Mutations in an antibody Fv against a putative partitioning-associated protein

The target was a putative partitioning-associated protein from Gammaproteobacteria.

Target sequence: MITDIDSIGIVTPVAFKEMLATGNVESASIQVSEKGLIIVLQLGASTRILGRSRGGARCFHSVDGAASVLLQHGIYQFNVDVEGWLPRTLTRNKGRSLLGKASDDL

Starting Fv, with heavy (H:) and light (L:) chains each numbered sequentially: VH: QVQLQQSGAELSKPGASVKMSCKASGYTFEDYAMHWIKQRPGQGLEWIGYIIESADFIEYNQNFKDKATLTADKSSSTAYMELSSLTSEDSAVYYCARGTLSPAYWGQGTTLTVSS VL: DIQLTQSPSSLAVSAGDNVTMSCKSSQSLFNLLQGKNLLAWYQQKPGQSPKLLIYWGSTRESGVPDRFTGSGSGTDFTLTISRVQVEDLAIYYCHQNSKRATFGGGTKLEIK

Folding the sequences together gives this model.
């Protein structure tokens, strides 16, 4: 889990698109942080987090949400490292069962 | 419209340094890579490096890492390249260029002549 | 660093001919993250700045005539110009963006 999100460099969505075009994005992954799921990018020797246009890290409540952003950028292979993440469908107090009860109380 | 306007021709002596500029307009300067490319007379293209100002990210061709220094100034939308310890091998046209995948925009080139 | 070897170094053809030139890379240019070959082709006419023709190995840049075709993958790439015209006189460079961008040495196309 990443516990100091503000110590890691941020790239805006426009800069990320440009880095993709220059071949400098070696890998992307969805990881857990203290503020939710984040997209972590390997840019040569440096590690950066995908940010928002208005600044700051972009955080997600679900793997599906983070993956959707990657797919919209044309990224179809990425790692998901969510050890210690408890998705809402697995919470005992608030979850919907996998057998058909759909409730998301976020 | 996107425009890249490079600084004028330079005449320098061996051992000196020179700093040339590339002023950009018509787009969000800081978020796009600015590339620098060398072309000696009658010869091919040689990639020097690029800078993305908003990401504080610079990548150099290994052959130029001790020769060229790339900087950028967001407030003036201007990229700079400084060449140090000039020799006659540095005599060339130097281009700035934005990106290789969306509309590629190249400056007009800056001619550097190094002679004693 | 990734080396790009272009062949032939020059060729001369008649208007209307089809032309093929090669770019070979010392390492694969296929990017698994994007599912694309990070290889581009540039045209440089005499006295002009280079112009992007093809990116991702085979995708034409906007405004480029369809007689320019990029093909190949991995380490072997080809630019084909169908029915060459007098205005195609130029030097053609391949360029890789997979790791620390590099250019090939160029192929000079002359029209008889």
């Amino acid at each position: 889990m990443i516990t100091d999100i503000d110590s890691i460099g941020i790239v805006t969505p426009v800069a990320f698109k440009e880095m993709l075009a220059t071949g400098n994005v070696e890998s992307a992954s969805i990881q857990v942080s203290e503020k939710g799921l984040i997209i972590v990018l390997q840019l040569g020797a440096s590690t950066r987090i995908l940010g928002r246009s208005r600044g700051g890290a972009r955080c997600f409540h679900s793997v599906d949400g983070a993956a959707s952003v990657l797919l919209q950028h044309g990224i179809y292979q990425f790692n998901v490292d969510v050890e210690g993440w408890l998705p809402r469908t697995l919470t005992r107090n608030k979850g919907r069962s996998l057998l058909g009860k759909a409730s998301d109380d976020l | 419209q996107v425009q890249l306007q490079q600084s004028g021709a330079e005449l320098s002596k061996p051992g000196a340094s020179v700093k040339m500029s590339c002023k950009a307009s018509g787009y969000t300067f800081e978020d796009y890579a600015m590339h620098w490319i060398k072309q000696r007379p009658g010869q091919g293209l040689e990639w020097i490096g690029y800078i993305i100002e908003s990401a504080d990210f610079i990548e150099y061709n290994q052959n130029f890492k001790d020769k060229a220094t790339l900087t950028a100034d967001k407030s003036s939308s201007t990229a700079y390249m400084e060449l140090s310890s000039l020799t006659s091998e540095d005599s060339a046209v130097y281009y700035c260029a934005r990106g290789t995948l969306s509309p590629a925009y190249w400056g007009q080139g800056t001619t550097l002549t190094v002679s004693s | 660093d990734i080396q790009l070897t272009q062949s032939p170094s020059s060729l001369a053809v008649s208007a209307g001919d089809n032309v093929t030139m090669s770019c070979k890379s010392s390492q694969s240019l296929f990017n698994l993250l994007q599912g694309k070959n990070l290889l581009a082709w540039y045209q440089q006419k005499p006295g002009q700045s280079p112009k992007l023709l093809i990116y991702w190995g085979s995708t034409r840049e906007s405004g480029v005539p369809d007689r320019f075709t990029g093909s190949g993958s991995g380490t072997d790439f080809t630019l084909t110009i169908s029915r060459v015209q007098v205005e195609d006189l130029a030097i053609y460079y391949c360029h890789q963006n997979s790791k620390r961008a590099t250019f090939g040495g160029g192929t000079k196309l002359e029209i008889k």

All structures and binding outcomes below are predictions drawn from modeled interfaces, and none was measured.

(1) H:Asp31→Val was predicted to destabilize the complex relative to the starting Fv. In CDR-H1, the aspartate had hydrogen-bonded to target Thr12 and rested against target Val14. A valine side chain cannot make that bond, a plausible cause of the loss, although the mutant could not be modeled reliably.

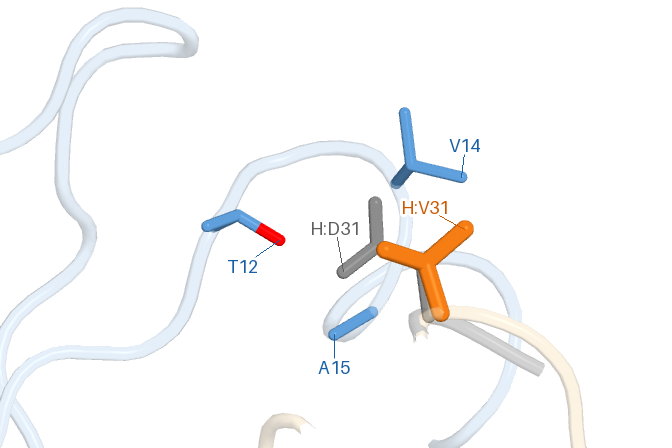
H:Asp31→Val beside target Thr12, Val14 and Ala15, with the old side chain gray, the new one orange and target residues blue. Here and below, any dashes link polar atoms that lie close in one sampled model; the discussion ignores those that don't recur across predictions.

(2) H:Phe57→Arg with L:Asn97→His came out far behind in the prediction. The CDR-H2 phenylalanine had lain against target Met19 and Leu43, while the CDR-L3 asparagine had hydrogen-bonded to the backbone of target Ala21 and touched Thr22. Neither replacement was placed with confidence. A charge may suit that nonpolar patch poorly, but the two effects could not be separated.

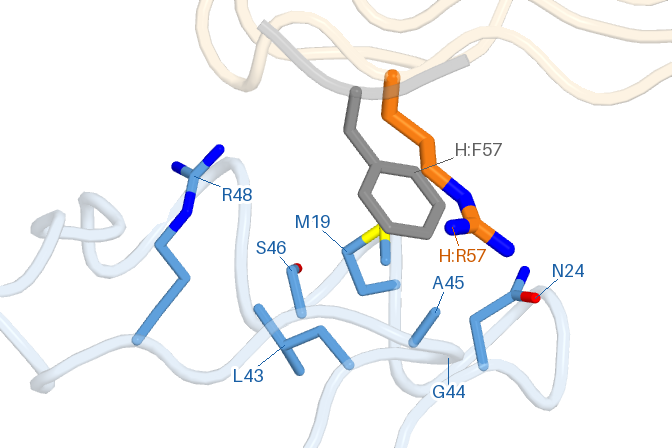
H:Phe57→Arg with target Met19, Asn24, Leu43 and Arg48.

(3) H:Ala33→Pro with L:Asn97→Ile was computed to be strongly unfavorable. The CDR-H1 alanine had contacted target Glu18, and the new geometry was uncertain. Proline restricts the backbone and lacks an amide hydrogen, while isoleucine cannot reproduce the asparagine's bond to target Ala21, so either could have contributed.

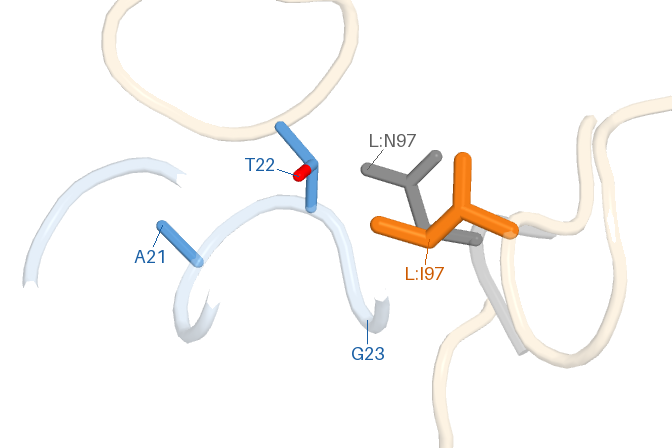
L:Asn97→Ile with target Ala21, Thr22 and Gly23.

(4) H:Ala33→Gly with L:Leu33→Glu was predicted to destabilize the complex greatly. The CDR-L1 leucine had nestled against target Val25, Ser27 and Ile75, with a main-chain hydrogen bond to target Tyr76. No dependable arrangement emerged for the mutant. A carboxylate in that largely nonpolar site could be costly, as could a more flexible glycine beside target Glu18.

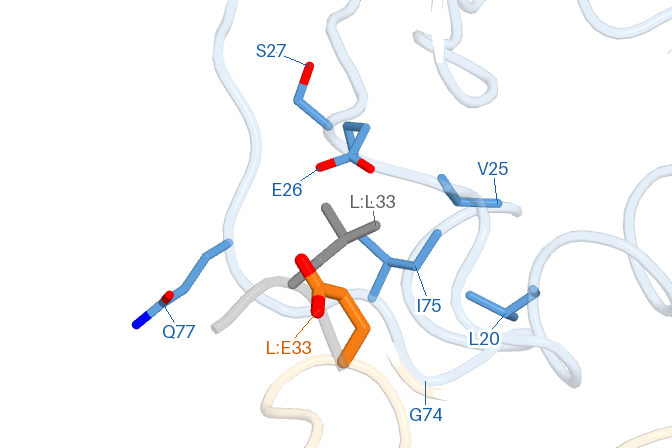
L:Leu33→Glu with target Val25, Glu26, Ser27 and Ile75.

(5) H:Tyr32→Glu fell far behind the running best in the prediction. This CDR-H1 tyrosine had covered target Val14 and Glu18. Although the glutamate's position was unresolved, it probably both gave up the ring's packing and brought a negative charge near target Glu18.

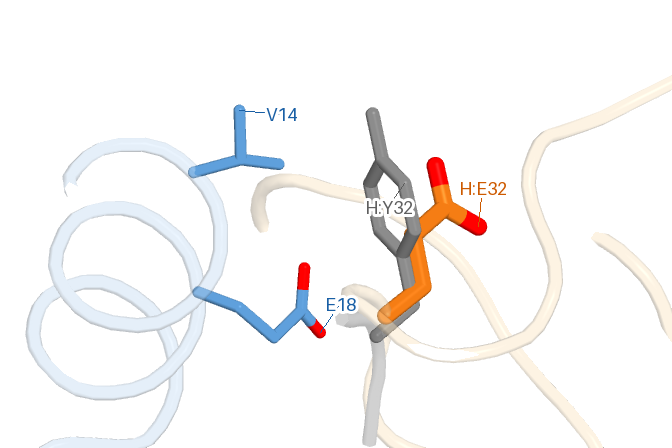
H:Tyr32→Glu with target Val14 and Glu18.

(6) H:Ile52→Leu with L:Asn97→Ser was computed to be about neutral and was not kept. In CDR-H2, leucine preserved the isoleucine's contact with target Met19 and also reached Glu18. The shorter serine lost the bond to target Ala21 and only grazed that stretch of the target. Either both mutations were tolerated, or a gain at one offset a loss at the other.

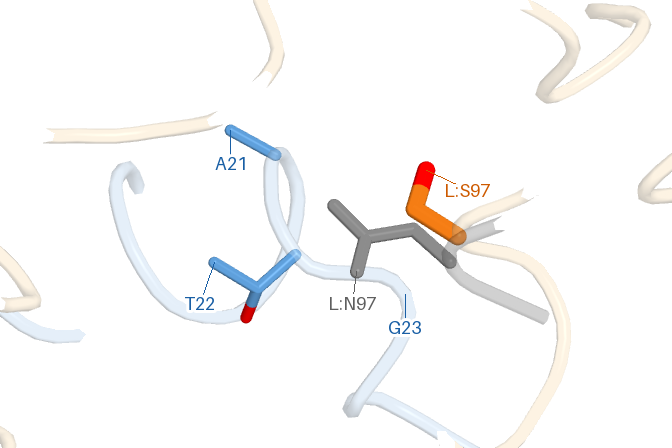
L:Asn97→Ser with target Ala21, Thr22 and Gly23.

(7) H:Ser54→Asp with H:Gly99→Ser was computed to be unfavorable. The original CDR-H2 serine had only brushed target Ala15, and the CDR-H3 glycine had been similarly marginal at target Glu18. These faint contacts did not explain the result, and the model left both replacements uncertain.

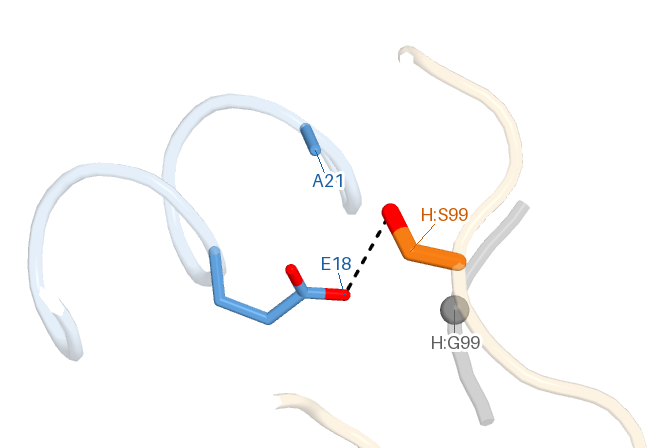
H:Gly99→Ser with target Glu18 and Ala21.

(8) H:Ala55→Glu came out behind in the prediction. The backbone of this CDR-H2 alanine had hydrogen-bonded to target Arg48. Glutamate could in principle pair with arginine, but no reliable structure supported such a pairing, and nearby nonpolar residues may have disfavored the charge.

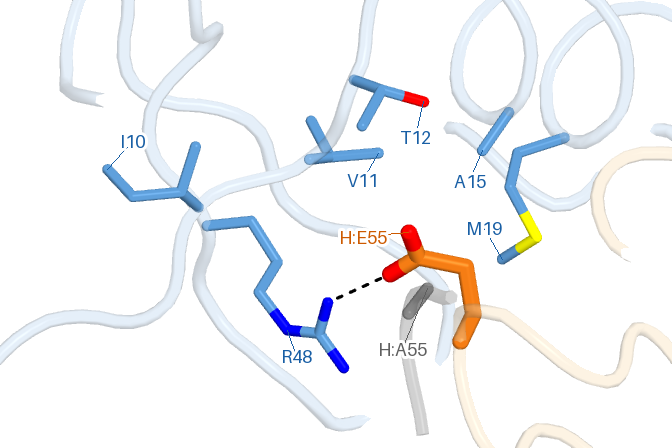
H:Ala55→Glu with target Val11, Ala15, Met19 and Arg48.

(9) For H:Ser54→Tyr, the prediction was a large destabilization. Serine had made only glancing contact with target Ala15, and the tyrosine could not be located with confidence. The site may have lacked room for a ring. The starting Fv remained the running best.

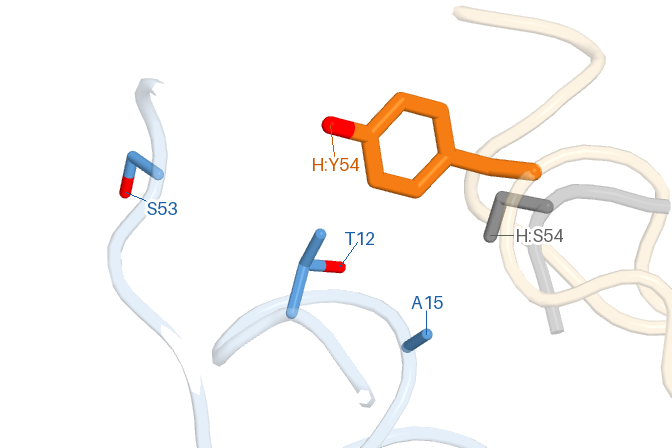
H:Ser54→Tyr with target Thr12 and Ala15.

(10) L:Gly35→Arg was predicted to stabilize the complex, and this design became the running best. The CDR-L1 glycine had made no consistent contact, whereas arginine lay against target Tyr76. Its long chain and flat, cationic end suit an aromatic partner, so this added contact probably accounted for the gain.

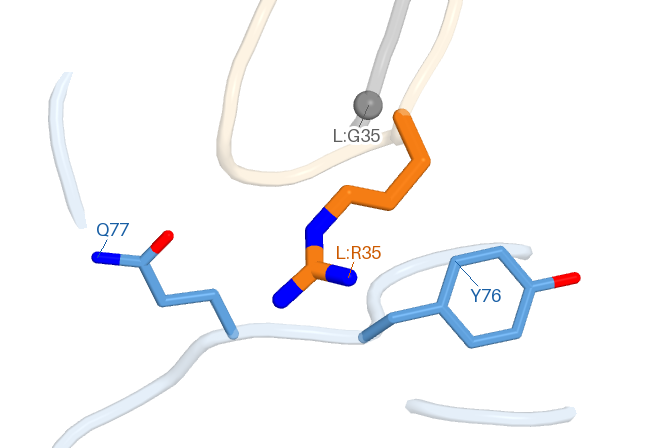
L:Gly35→Arg with target Tyr76 and Gln77.

(11) H:Phe57→Trp with H:Thr100→Glu came out roughly level in the prediction and was set aside. Tryptophan retained the contacts that phenylalanine made in the running best, with target Met19, Asn24 and Leu43, and added Ser46. In CDR-H3, the threonine's hydrogen bond to target Glu18 gave way to one from the backbone, while H:Glu59 lost its bond to target Asn24. Gains and losses may have canceled.

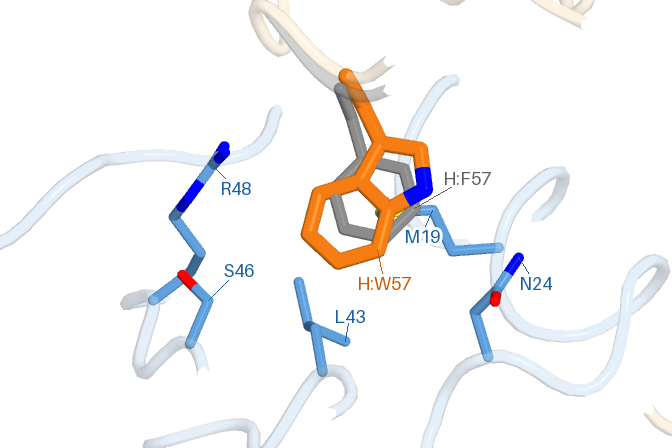
H:Phe57→Trp with target Met19, Asn24, Leu43 and Ser46.

(12) H:Phe57→His left predicted stability essentially unchanged and was not carried forward. Histidine still touched target Met19 and Asn24 and hydrogen-bonded to the latter, but no longer reached Leu43. The new bond may have been offset by that loss and by the disappearance of bonds from H:Glu59 to target Asn24 and from L:Asn97 to target Gly23.

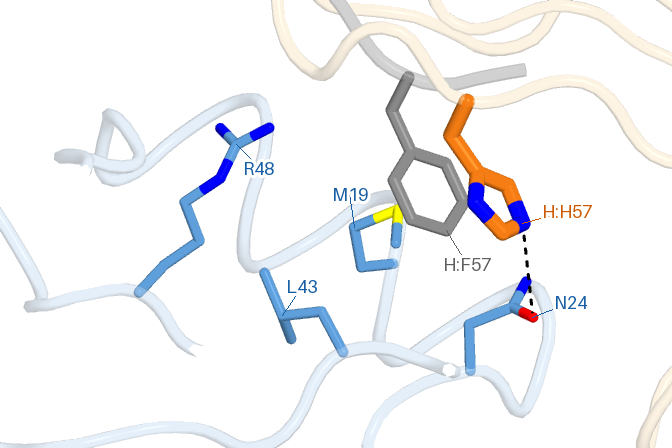
H:Phe57→His with target Met19, Asn24 and Leu43.

(13) H:Ala55→Ile with L:Leu38→Phe was computed to be favorable, and both mutations entered the running best. Isoleucine kept the backbone bond to target Arg48 and added packing against Val11, Met19 and Arg48. In CDR-L1, phenylalanine settled on target Gly23, which leucine had scarcely reached. The added nonpolar contact apparently outweighed the loss of L:Leu33 packing against target Glu26 and of the L:Asn97 bond to target Gly23, although neither mutation was tested alone.

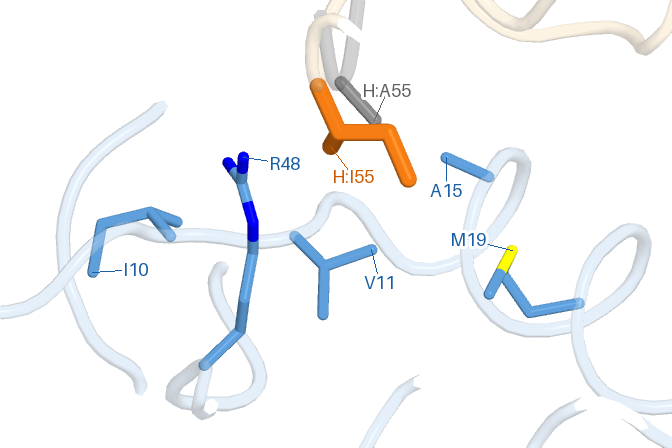
H:Ala55→Ile with target Val11, Met19 and Arg48.

(14) H:Tyr32→Asp with L:Phe38→Met was predicted to destabilize the complex. Aspartate replaced the tyrosine's packing against target Val14 and Glu18 with a negative charge close to Glu18, and methionine contacted target Ala21 instead of Gly23. H:Asp31 gained contact with target Ala15 and L:Asn97 regained its bond to target Gly23, but these did not compensate. Charge repulsion would agree with design 5, though the methionine may have shared responsibility.

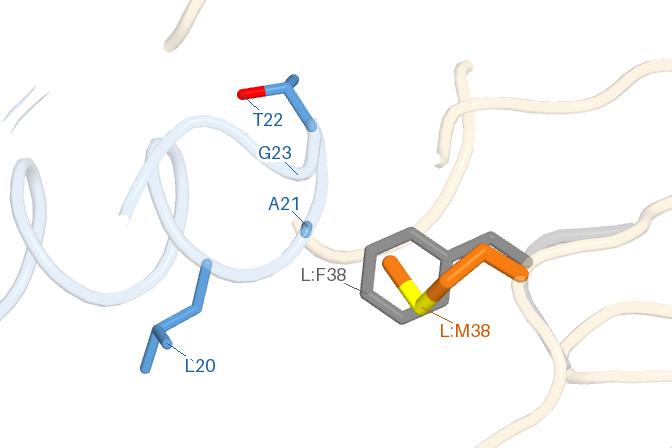
L:Phe38→Met with target Ala21, Thr22 and Gly23.

(15) H:Tyr50→Leu with H:Leu101→Val came out ahead in the prediction and became the running best. The new CDR-H2 leucine stayed against target Thr22 but lacked the tyrosine's hydrogen bonds to Thr22 and Asn24. In CDR-H3, valine skimmed target Ala21 as its predecessor had, and elsewhere H:Asp31 gained contact with target Ala15. These contacts did not readily explain the improvement or assign it to either mutation.

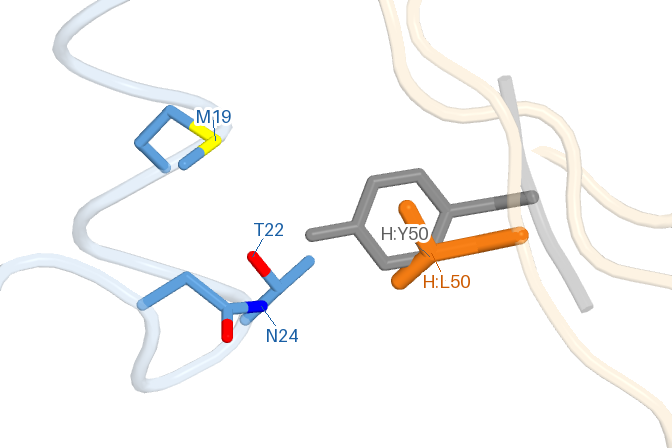
H:Tyr50→Leu with target Met19, Thr22 and Asn24.

(16) H:Ala33→Ser with H:Phe57→His was computed to be strongly unfavorable. Serine kept the alanine's backbone bond to target Glu18 and added one from its hydroxyl, while histidine held target Met19 but lost Asn24. The neutrality of histidine in design 12 cast suspicion on the serine, but neighboring residues had since changed, so the cause remained open.

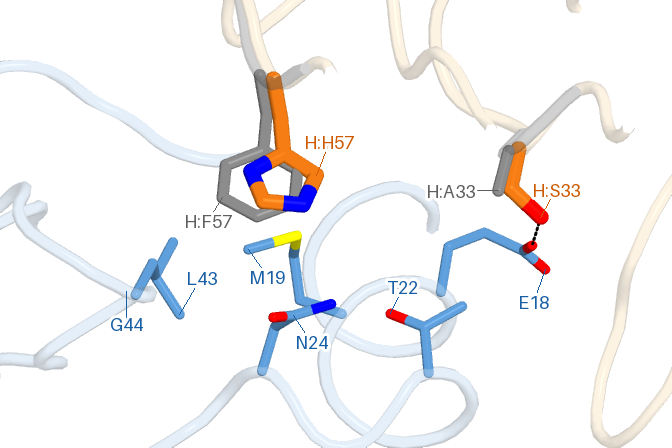
H:Phe57→His and H:Ala33→Ser with target Glu18, Met19 and Asn24.

The best design overall was design 15, which carried H:Tyr50→Leu, H:Ala55→Ile, H:Leu101→Val, L:Gly35→Arg and L:Leu38→Phe. It came out far ahead of the starting Fv in the prediction, with an interface modeled at moderate confidence.

Final sequence: VH: QVQLQQSGAELSKPGASVKMSCKASGYTFEDYAMHWIKQRPGQGLEWIGLIIESIDFIEYNQNFKDKATLTADKSSSTAYMELSSLTSEDSAVYYCARGTVSPAYWGQGTTLTVSS VL: DIQLTQSPSSLAVSAGDNVTMSCKSSQSLFNLLQRKNFLAWYQQKPGQSPKLLIYWGSTRESGVPDRFTGSGSGTDFTLTISRVQVEDLAIYYCHQNSKRATFGGGTKLEIK

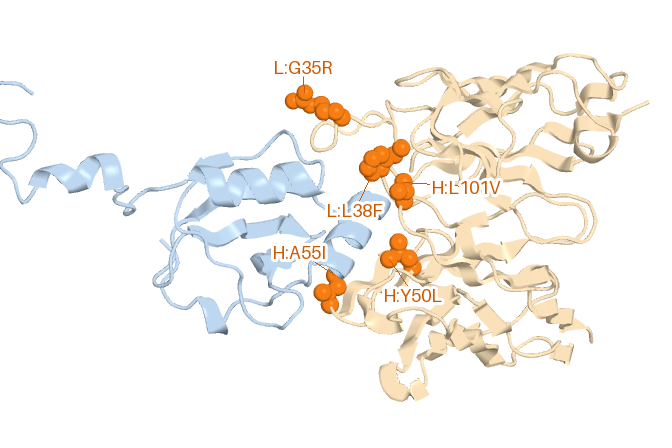
The final complex, with the target pale blue, the binder pale orange and side chains that differ from the start as orange spheres.

Taken together, the predictions favored a binder that laid nonpolar side chains along the target helix from Val14 to Thr22. H:Tyr32 covered target Val14 and Glu18, H:Leu50 met target Thr22, and H:Ile52, H:Ile55 and H:Phe57 gathered around target Met19. The light chain extended this surface, with hydrophobic L:Leu33 at target Val25, aromatic L:Phe38 at target Gly23 and long, cationic L:Arg35 at target Tyr76. Only the arginine's benefit was isolated by a single mutation.

Polar contacts accompanied this packing. H:Asp31 hydrogen-bonded to target Thr12, H:Glu59 to target Asn24, and the amides of L:Gln34 and L:Asn97 to the target backbone at Leu20 and Ala21, while L:Lys99 formed a salt bridge with target Glu26. The backbones of H:Ala33, H:Ile55 and L:Leu33 bonded to target Glu18, Arg48 and Tyr76, respectively. An extra hydrogen bond did not in itself ensure a predicted gain.

The predictions disfavored an acid in place of H:Tyr32, as well as H:Val31, H:Tyr54 and H:Glu55. Every design that replaced H:Ala33 fell far behind, although each also carried another mutation, and the same caveat applied to H:Arg57 and L:Glu33. The favored pattern was to keep H:Ala33 and H:Ser54 small, retain a ring at H:Phe57, and add packing where a larger side chain could reach nonpolar or aromatic target surface.